The target is a DUF7480 domain-containing protein from Enterobacterales.

Target sequence: MHKFIIIPLVFLLSGCWHANDPRPVMVNADVSTNAGKLCVKAPDVSDDEYILYVDLFDYKEQKDIATIDFSANPVKLDEKNCLPSPDIQYEVNGKYAYRASTVLQKKQAKKINPHRRTIMATFFIKEVNGEKQAVDALNM

Starting nanobody, numbered sequentially along the chain: QLQLVESGGGLVQAGGSMRLSCAASGSGIFFWTGWHRQAPGKQRELVAAIFDGSTYYDDSVKGRFTISRDNTKNTVYLQMNSLKVEDTAVYYCARHFNLDEDPDYWGQGTQVTVSS

This is the structural model for those sequences.
Amino acid sequence: MHKFIIIPLVFLLSGCWHANDPRPVMVNADVSTNAGKLCVKAPDVSDDEYILYVDLFDYKEQKDIATIDFSANPVKLDEKNCLPSPDIQYEVNGKYAYRASTVLQKKQAKKINPHRRTIMATFFIKEVNGEKQAVDALNM
Amino acid sequence: QLQLVESGGGLVQAGGSMRLSCAASGSGIFFWTGWHRQAPGKQRELVAAIFDGSTYYDDSVKGRFTISRDNTKNTVYLQMNSLKVEDTAVYYCARHFNLDEDPDYWGQGTQVTVSS
Repeated sequence: MHKFIIIPLVFLLSGCWHANDPRPVMVNADVSTNAGKLCVKAPDVSDDEYILYVDLFDYKEQKDIATIDFSANPVKLDEKNCLPSPDIQYEVNGKYAYRASTVLQKKQAKKINPHRRTIMATFFIKEVNGEKQAVDALNM
Repeated sequence: QLQLVESGGGLVQAGGSMRLSCAASGSGIFFWTGWHRQAPGKQRELVAAIFDGSTYYDDSVKGRFTISRDNTKNTVYLQMNSLKVEDTAVYYCARHFNLDEDPDYWGQGTQVTVSS
């Protein structure tokens, strides 16, 4: 087994690939239910970060089942609170993705990429004691 | 349900121009709308994508192709200029919530043929 210690230098040469890439940073979020309502919390929120869109996607039906467009009145993210979510009825044993598209307004104004995140939680719905609960499905 | 329909393909001579359209129907948020192409015997490749004013282009098409969106018509356009024979492919419109993930909606495709 012969490994060269030069591997770290290769990462320095390739470390600029995100600098000009407009692709949003993908972020996995915690998902739970509070009083029967979906609760998604975003990690590492910037103080200039705003939600533009929220979407719920149904994997079984392969379609969006709810969308909220905040782009005319963006909602400021707060790391302590649940993100806005649609008030919908989930199917037991359904698989869904919650997706929020966000922007970092200062970076966007300076044309610094990336300036967007996609905050996502993939979950199943289980029924426990007659109550629907969201269970993380990320490692499936 | 979001449905995507491509149009505008056809035959064009090398050096010519063509505009593809991707019309969306139904409800849904676009996030990224991407144009992919599949040349004969090749795998599909992402060519260009747009989300809320941000754009991505593959190096092979930078400066020749322009992607744009008309939100009033729920339509994304791909303006293809200075076309080359190697641009010959079936062009597919797709919706991504993240460009590094597989699309969750695909169109049926439209053929673009560039003759010399």

All structures and effects on binding here are computed rather than measured, with each outcome reflecting how a structure predictor rates the interface.

The first trial is p.Leu99Ile, in the binder's CDR3 loop, where leucine rests against the target's Arg23. The variant scores below the starting design, which remains the incumbent. Its position on the target is uncertain. Isoleucine branches closer to the backbone and may fit less comfortably in the loop as it stands.

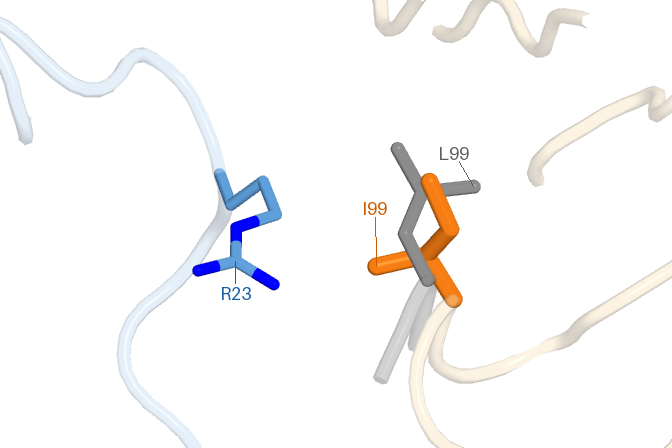
The p.Leu99Ile replacement beside target Arg23, with the old side chain gray, the new one orange and the target blue. These views use one predicted model apiece and draw its polar contacts as dashes; some don't hold up in repeat predictions, and the text doesn't count them.

Next come p.Ile29Leu and p.Trp32Tyr, both in CDR1. The binder's Ile29 touches target Tyr53 and Thr67, while its Trp32 lies against target Pro24. The pair is expected to hurt badly, and no reliable complex emerges. Tyrosine may cover the proline less well than tryptophan's broad ring, though either replacement could be responsible.

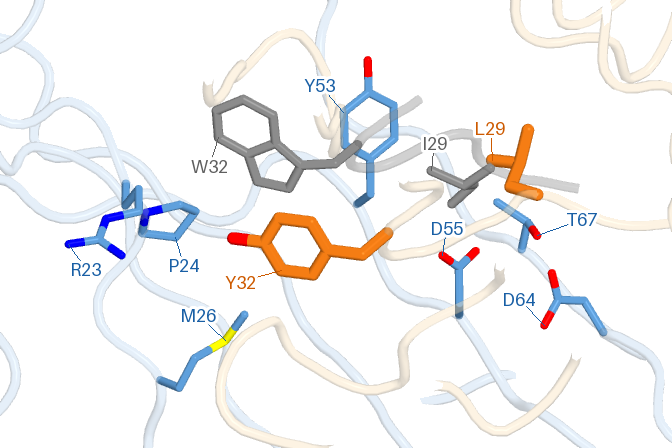
The p.Ile29Leu and p.Trp32Tyr replacements near target Pro24, Tyr53 and Thr67.

In CDR3, p.Asp104Glu lengthens a side chain that touches target Phe57 and forms a salt bridge with target Arg99. This is predicted to be advantageous, and the variant becomes the incumbent. Glutamate keeps both interactions, despite lying near the target's negative Asp64. The binder also shifts: its Phe30 meets target Tyr53 and Asp69, its Phe31 reaches target Arg99, and its Ile29 and Leu99 lose their contacts. The extra reach may let the salt bridge hold in this new seating.

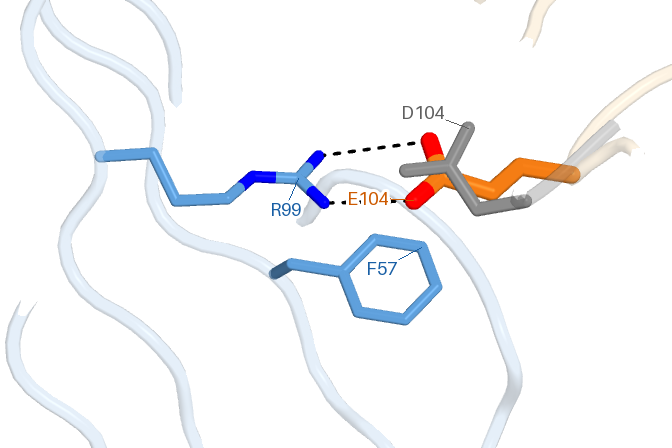
The p.Asp104Glu replacement with target Phe57 and Arg99.

The following trial combines p.Phe30Ile with p.Arg95Gln. In CDR1, Phe30 leans on target Tyr53 and Asp69. In CDR3, Arg95 pairs with target Asp64 while sitting near the like charge of target Arg99. The result scores far below the incumbent and cannot be placed with confidence. Losing the aromatic ring, the salt bridge or both could explain it.

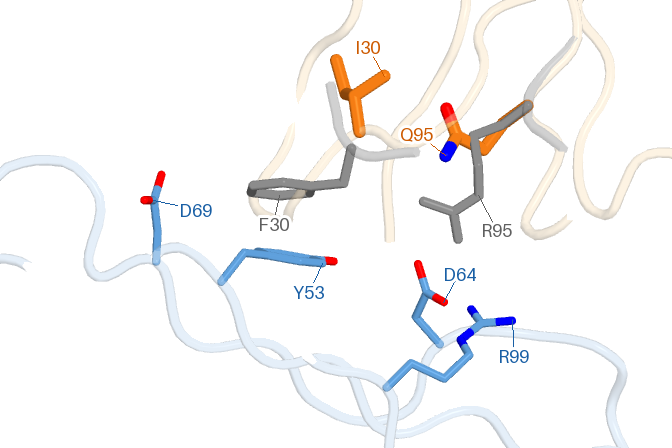
The p.Phe30Ile and p.Arg95Gln replacements overlaid on the earlier pose, with target Tyr53, Asp64, Asp69 and Arg99.

With p.Phe51Asp and p.Phe97Leu, two rings go at once. Phe51 in CDR2 touches target Pro24, and Phe97 in CDR3 sits among target Met26, Arg99, Thr118 and Met120. The combination is predicted to be tolerated, about level with the incumbent, and is not carried forward.

In a shifted pose, the new Asp51 hydrogen-bonds to target Tyr53 and makes a salt bridge and a backbone hydrogen bond with target Arg116, which binder Asp52 releases. The new Leu97 keeps only target Arg99 and Met120. Fresh polar contacts may be offsetting lost packing.

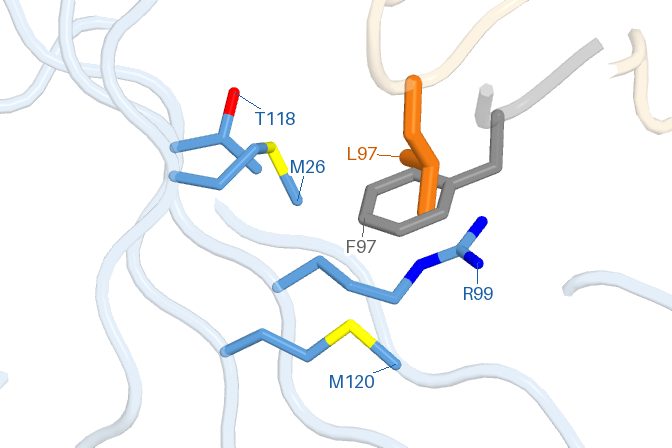
The p.Phe97Leu replacement among target Met26, Arg99, Thr118 and Met120.

Then p.Phe97Leu is paired with p.Phe30Met, changing both the ring beside target Arg99 and Thr118 and the ring beside target Tyr53 and Asp69. This is predicted to be severely damaging, with no dependable pose. Since leucine at 97 is tolerated in the previous pairing, the cost may come from methionine in this setting or from the combination.

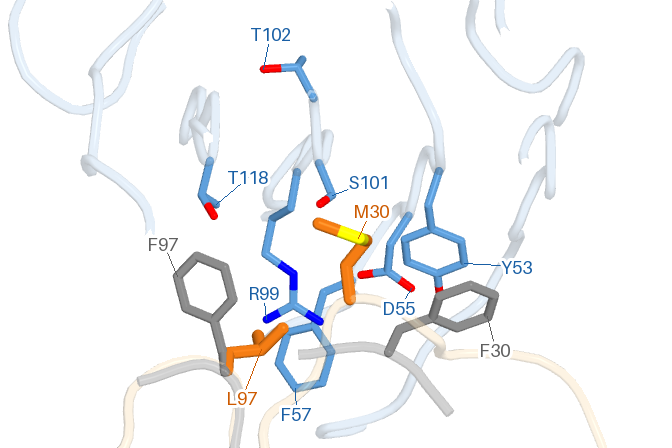
The p.Phe97Leu and p.Phe30Met replacements overlaid on the earlier pose, near target Tyr53, Arg99 and Thr118.

The p.Glu104Val trial puts a hydrocarbon side chain in place of the acid that meets target Phe57 and Arg99. It scores far below the incumbent. The model finds no convincing placement, but valine cannot pair with arginine, so the missing salt bridge is a likely cause.

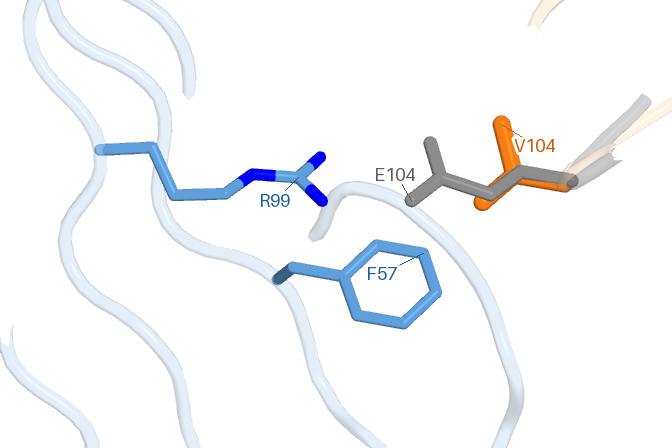
The p.Glu104Val replacement overlaid on the earlier pose, with target Phe57 and Arg99.

Back in CDR1, p.Phe31Ala removes a ring that contacts target Tyr53, Asp55 and Arg99. This is expected to hurt greatly, and the arrangement of the complex becomes uncertain. Alanine's methyl group probably cannot fill the space against the tyrosine ring and the arginine's long side chain.

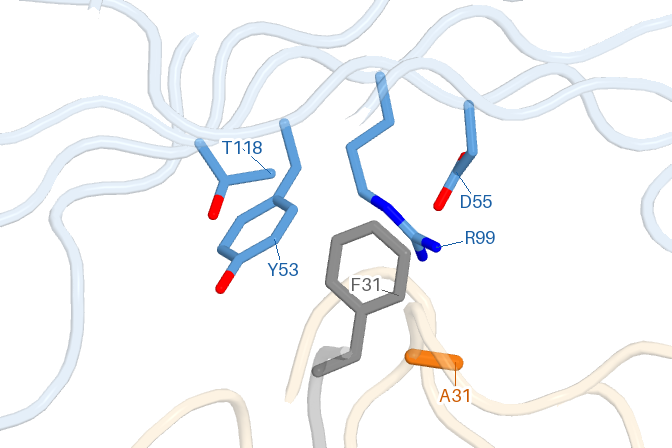
The p.Phe31Ala replacement near target Tyr53, Asp55, Arg99 and Thr118.

Now p.Arg95Gln is tried alone, neutralizing the binder residue that pairs with target Asp64 near target Arg99. It is predicted to be highly damaging even without a change at position 30. No trustworthy pose results. The attraction to Asp64 seems to be worth more than any relief from having two arginines close together.

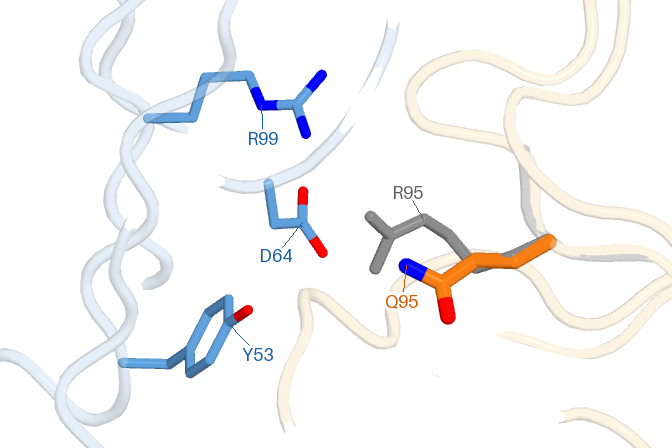
The p.Arg95Gln replacement overlaid on the earlier pose, with target Tyr53, Asp64 and Arg99.

In CDR2, p.Phe51Leu exchanges the ring on target Pro24 for a branched hydrophobic group. The variant scores far below the incumbent and has no well-defined position on the target. Leucine may give up the ring's packing without supplying the polar contacts that aspartate makes here.

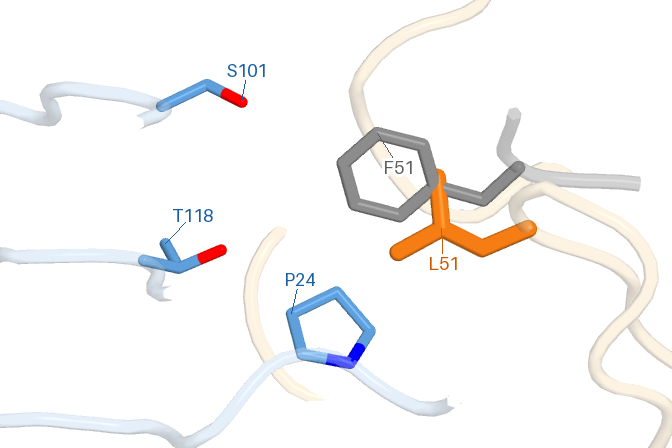
The p.Phe51Leu replacement with target Pro24, Ser101 and Thr118.

Another trial joins p.Phe30Tyr and p.Phe97Glu. The first adds a hydroxyl to the ring beside target Tyr53 and Asp69; the second replaces the ring among target Met26, Arg99, Thr118 and Met120 with an acid. Together they are expected to hurt severely, and their contacts cannot be read reliably. Burying a charge near methionines could be costly, although the tyrosine may contribute too.

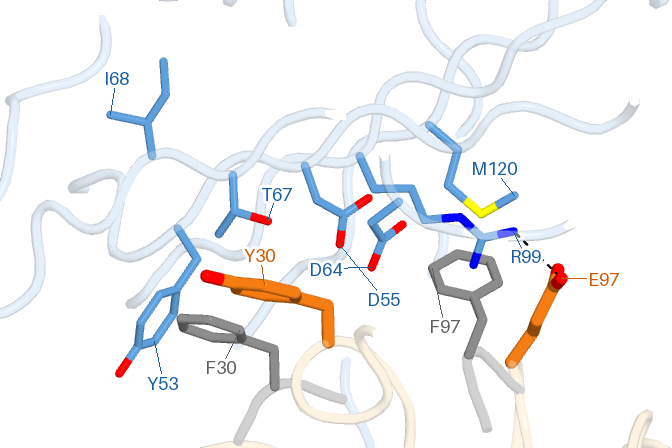
The p.Phe97Glu and p.Phe30Tyr replacements near target Tyr53, Asp55, Arg99 and Met120.

The p.Ser54Met replacement alters a CDR2 serine that touches target Pro22 and hydrogen-bonds to its backbone. It is expected to help, and gives a new incumbent. Methionine loses the hydrogen bond but stretches across target Pro22, Pro24 and Arg116. Elsewhere, binder Asp52 gains packing and a hydrogen bond with target Tyr53, and binder Asp100 pairs with target Arg23. A flexible, nonpolar chain probably suits the proline rings better than a small hydroxyl does.

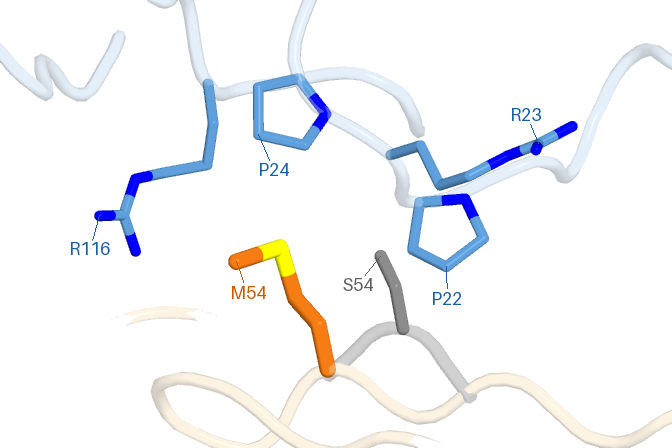
The p.Ser54Met replacement beside target Pro22, Arg23, Pro24 and Arg116.

Next, p.Phe30Met is combined with p.Glu104Asp. In this incumbent, Phe30 has no consistent partner on the target, while Glu104 still meets target Phe57 and Arg99. The variant scores above the incumbent, and both replacements are kept.

The new Met30 also lacks a steady contact, and Asp104 retains the packing and salt bridge, close to target Asp64. Binder Phe97 gains target Asp55, Ala100 and Ser101, while some CDR1 and CDR2 contacts disappear. Better seating of Phe97 might account for the gain, but neither replacement can be credited alone, and the preferred length of the acid remains unsettled.

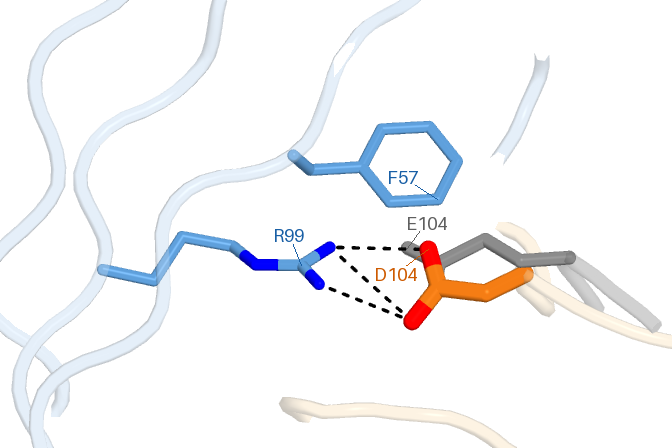
The p.Glu104Asp replacement with target Phe57 and Arg99.

Two CDR3 neighbors change in p.Leu99Ile and p.Asp100Leu. Both face target Arg23, the leucine through packing and the aspartate through a salt bridge. The pair is predicted to be advantageous and becomes part of the incumbent. Both new side chains lie against Arg23, and binder Asn98 now touches target Pro24 and hydrogen-bonds to its backbone. Arginine has a hydrocarbon stem as well as a charged tip, so nonpolar cover may serve well here. Given the first trial, isoleucine's value appears to depend on its surroundings, or the leucine outweighs its cost.

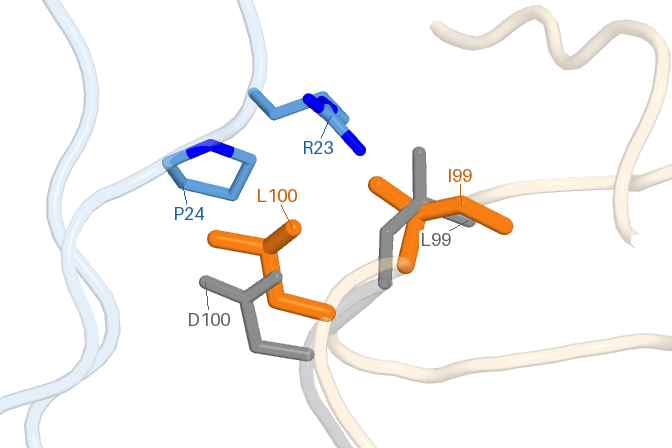
The p.Asp100Leu and p.Leu99Ile replacements beside target Arg23 and Pro24.

The trial of p.Ile99Leu with p.Asp104Asn restores leucine beside target Arg23 and neutralizes the acid at target Phe57 and Arg99. It scores far below the incumbent. Leucine still touches Arg23 and asparagine still touches Phe57, but the salt bridge to Arg99 becomes a hydrogen bond. Binder Asn98 also loses its bond to the target backbone. As asparagine nearly matches aspartate in shape, charge is a plausible explanation, though this trial does not isolate it.

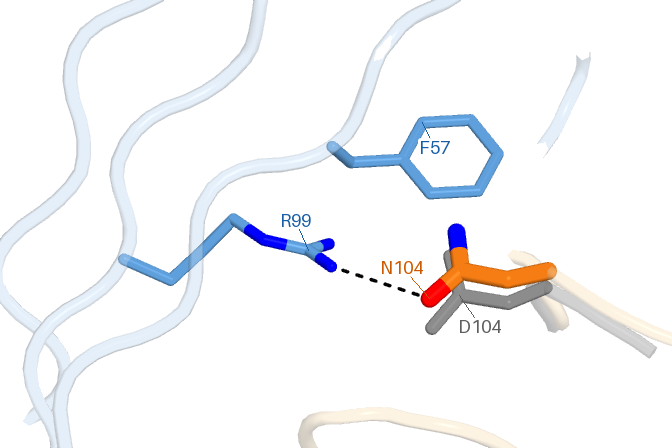
The p.Asp104Asn replacement with target Phe57 and Arg99.

With p.Leu100Tyr and p.Asp104Ala, the side chain on target Arg23 grows and the one at target Phe57 and Arg99 shrinks. These changes are predicted to be very damaging, leaving no credible pose. The loss of the acid fits the valine result, so little can be concluded about tyrosine.

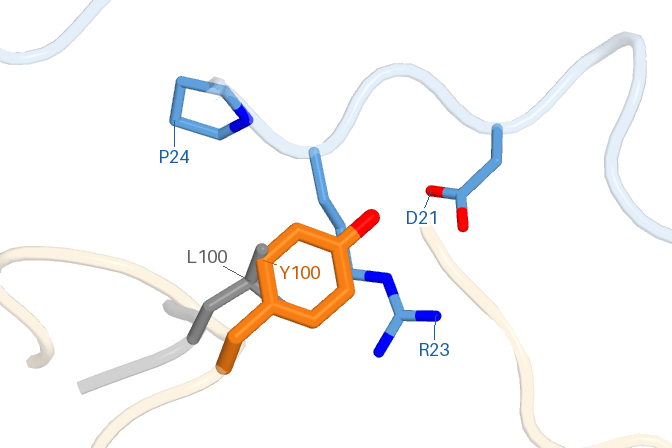
The p.Leu100Tyr replacement overlaid on the earlier pose, with target Asp21, Arg23 and Pro24.

The pairing of p.Asp52Glu and p.Asp104Phe changes the binder's salt-bridge partners for target Arg116 and Arg99, respectively. It is expected to hurt substantially, and the model cannot settle the binder in place. Any stacking of the new ring with nearby target Phe57 may be too little to replace the charge, and the longer acid at 52 could add its own cost.

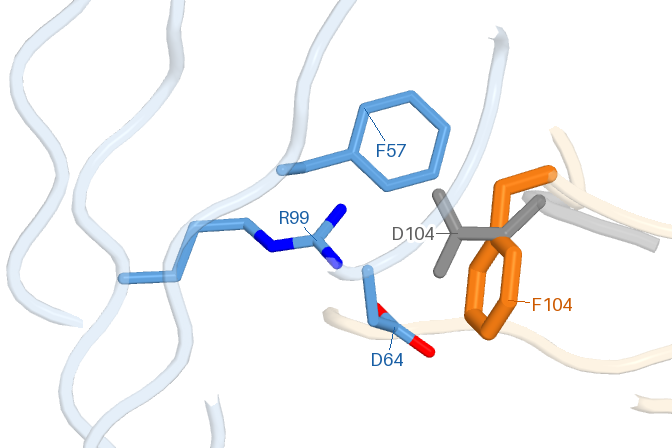
The p.Asp104Phe replacement overlaid on the earlier pose, with target Phe57, Asp64 and Arg99.

The p.Phe51Tyr trial adds a hydroxyl to the CDR2 ring, which in this incumbent rests on target Tyr53. The variant scores far below the incumbent. Tyrosine only grazes target Tyr53 and Arg116. Farther away, binder Asn98 loses its hydrogen bond to target Pro24, and binder Tyr105 loses its packing against target Asp64. Accommodating the hydroxyl may loosen the fit across the interface.

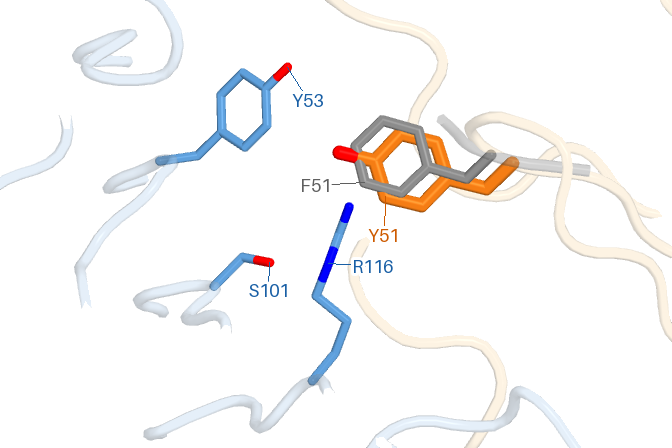
The p.Phe51Tyr replacement near target Tyr53, Ser101 and Arg116.

The best design overall carries p.Phe30Met, p.Ser54Met, p.Leu99Ile and p.Asp100Leu, with position 104 back at aspartate. It scores far above the starting nanobody, and its interface is predicted with confidence.

Final sequence: QLQLVESGGGLVQAGGSMRLSCAASGSGIMFWTGWHRQAPGKQRELVAAIFDGMTYYDDSVKGRFTISRDNTKNTVYLQMNSLKVEDTAVYYCARHFNILEDPDYWGQGTQVTVSS

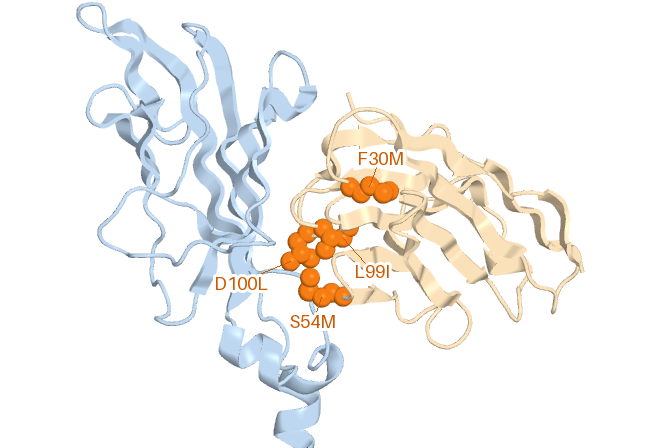
The whole final complex, with the target pale blue, the binder pale orange and side chains that differ from the start as orange spheres.

Against this target, the predictions favor complementary charges in CDR3: an acid at binder position 104 for target Arg99, and arginine at 95 for target Asp64. Either aspartate or glutamate can serve at 104, but every variant that neutralizes either position scores far lower. In the final model, binder Asp52 also pairs with target Arg116, and binder Asn98 and Tyr105 hydrogen-bond to the target backbone, although none of these is tested alone.

The predictions also favor phenylalanine at binder positions 31 and 51, against target Tyr53. Alanine at 31 and leucine or tyrosine at 51 are best avoided, while aspartate at 51 is tolerated in one pairing with a shifted pose. Keeping binder Trp32 on target Pro24 and binder Phe97 beside target Arg99 and Thr118 looks prudent, though that evidence comes from combined replacements.

Along the target's loop from Pro22 to Pro24, the predicted preference is for nonpolar cover, from methionine at binder position 54 and from isoleucine and leucine together at 99 and 100. The target's arginines thus seem to call for different treatment: the salt bridge to Arg23 can be traded for packing, while the one to Arg99 is worth keeping.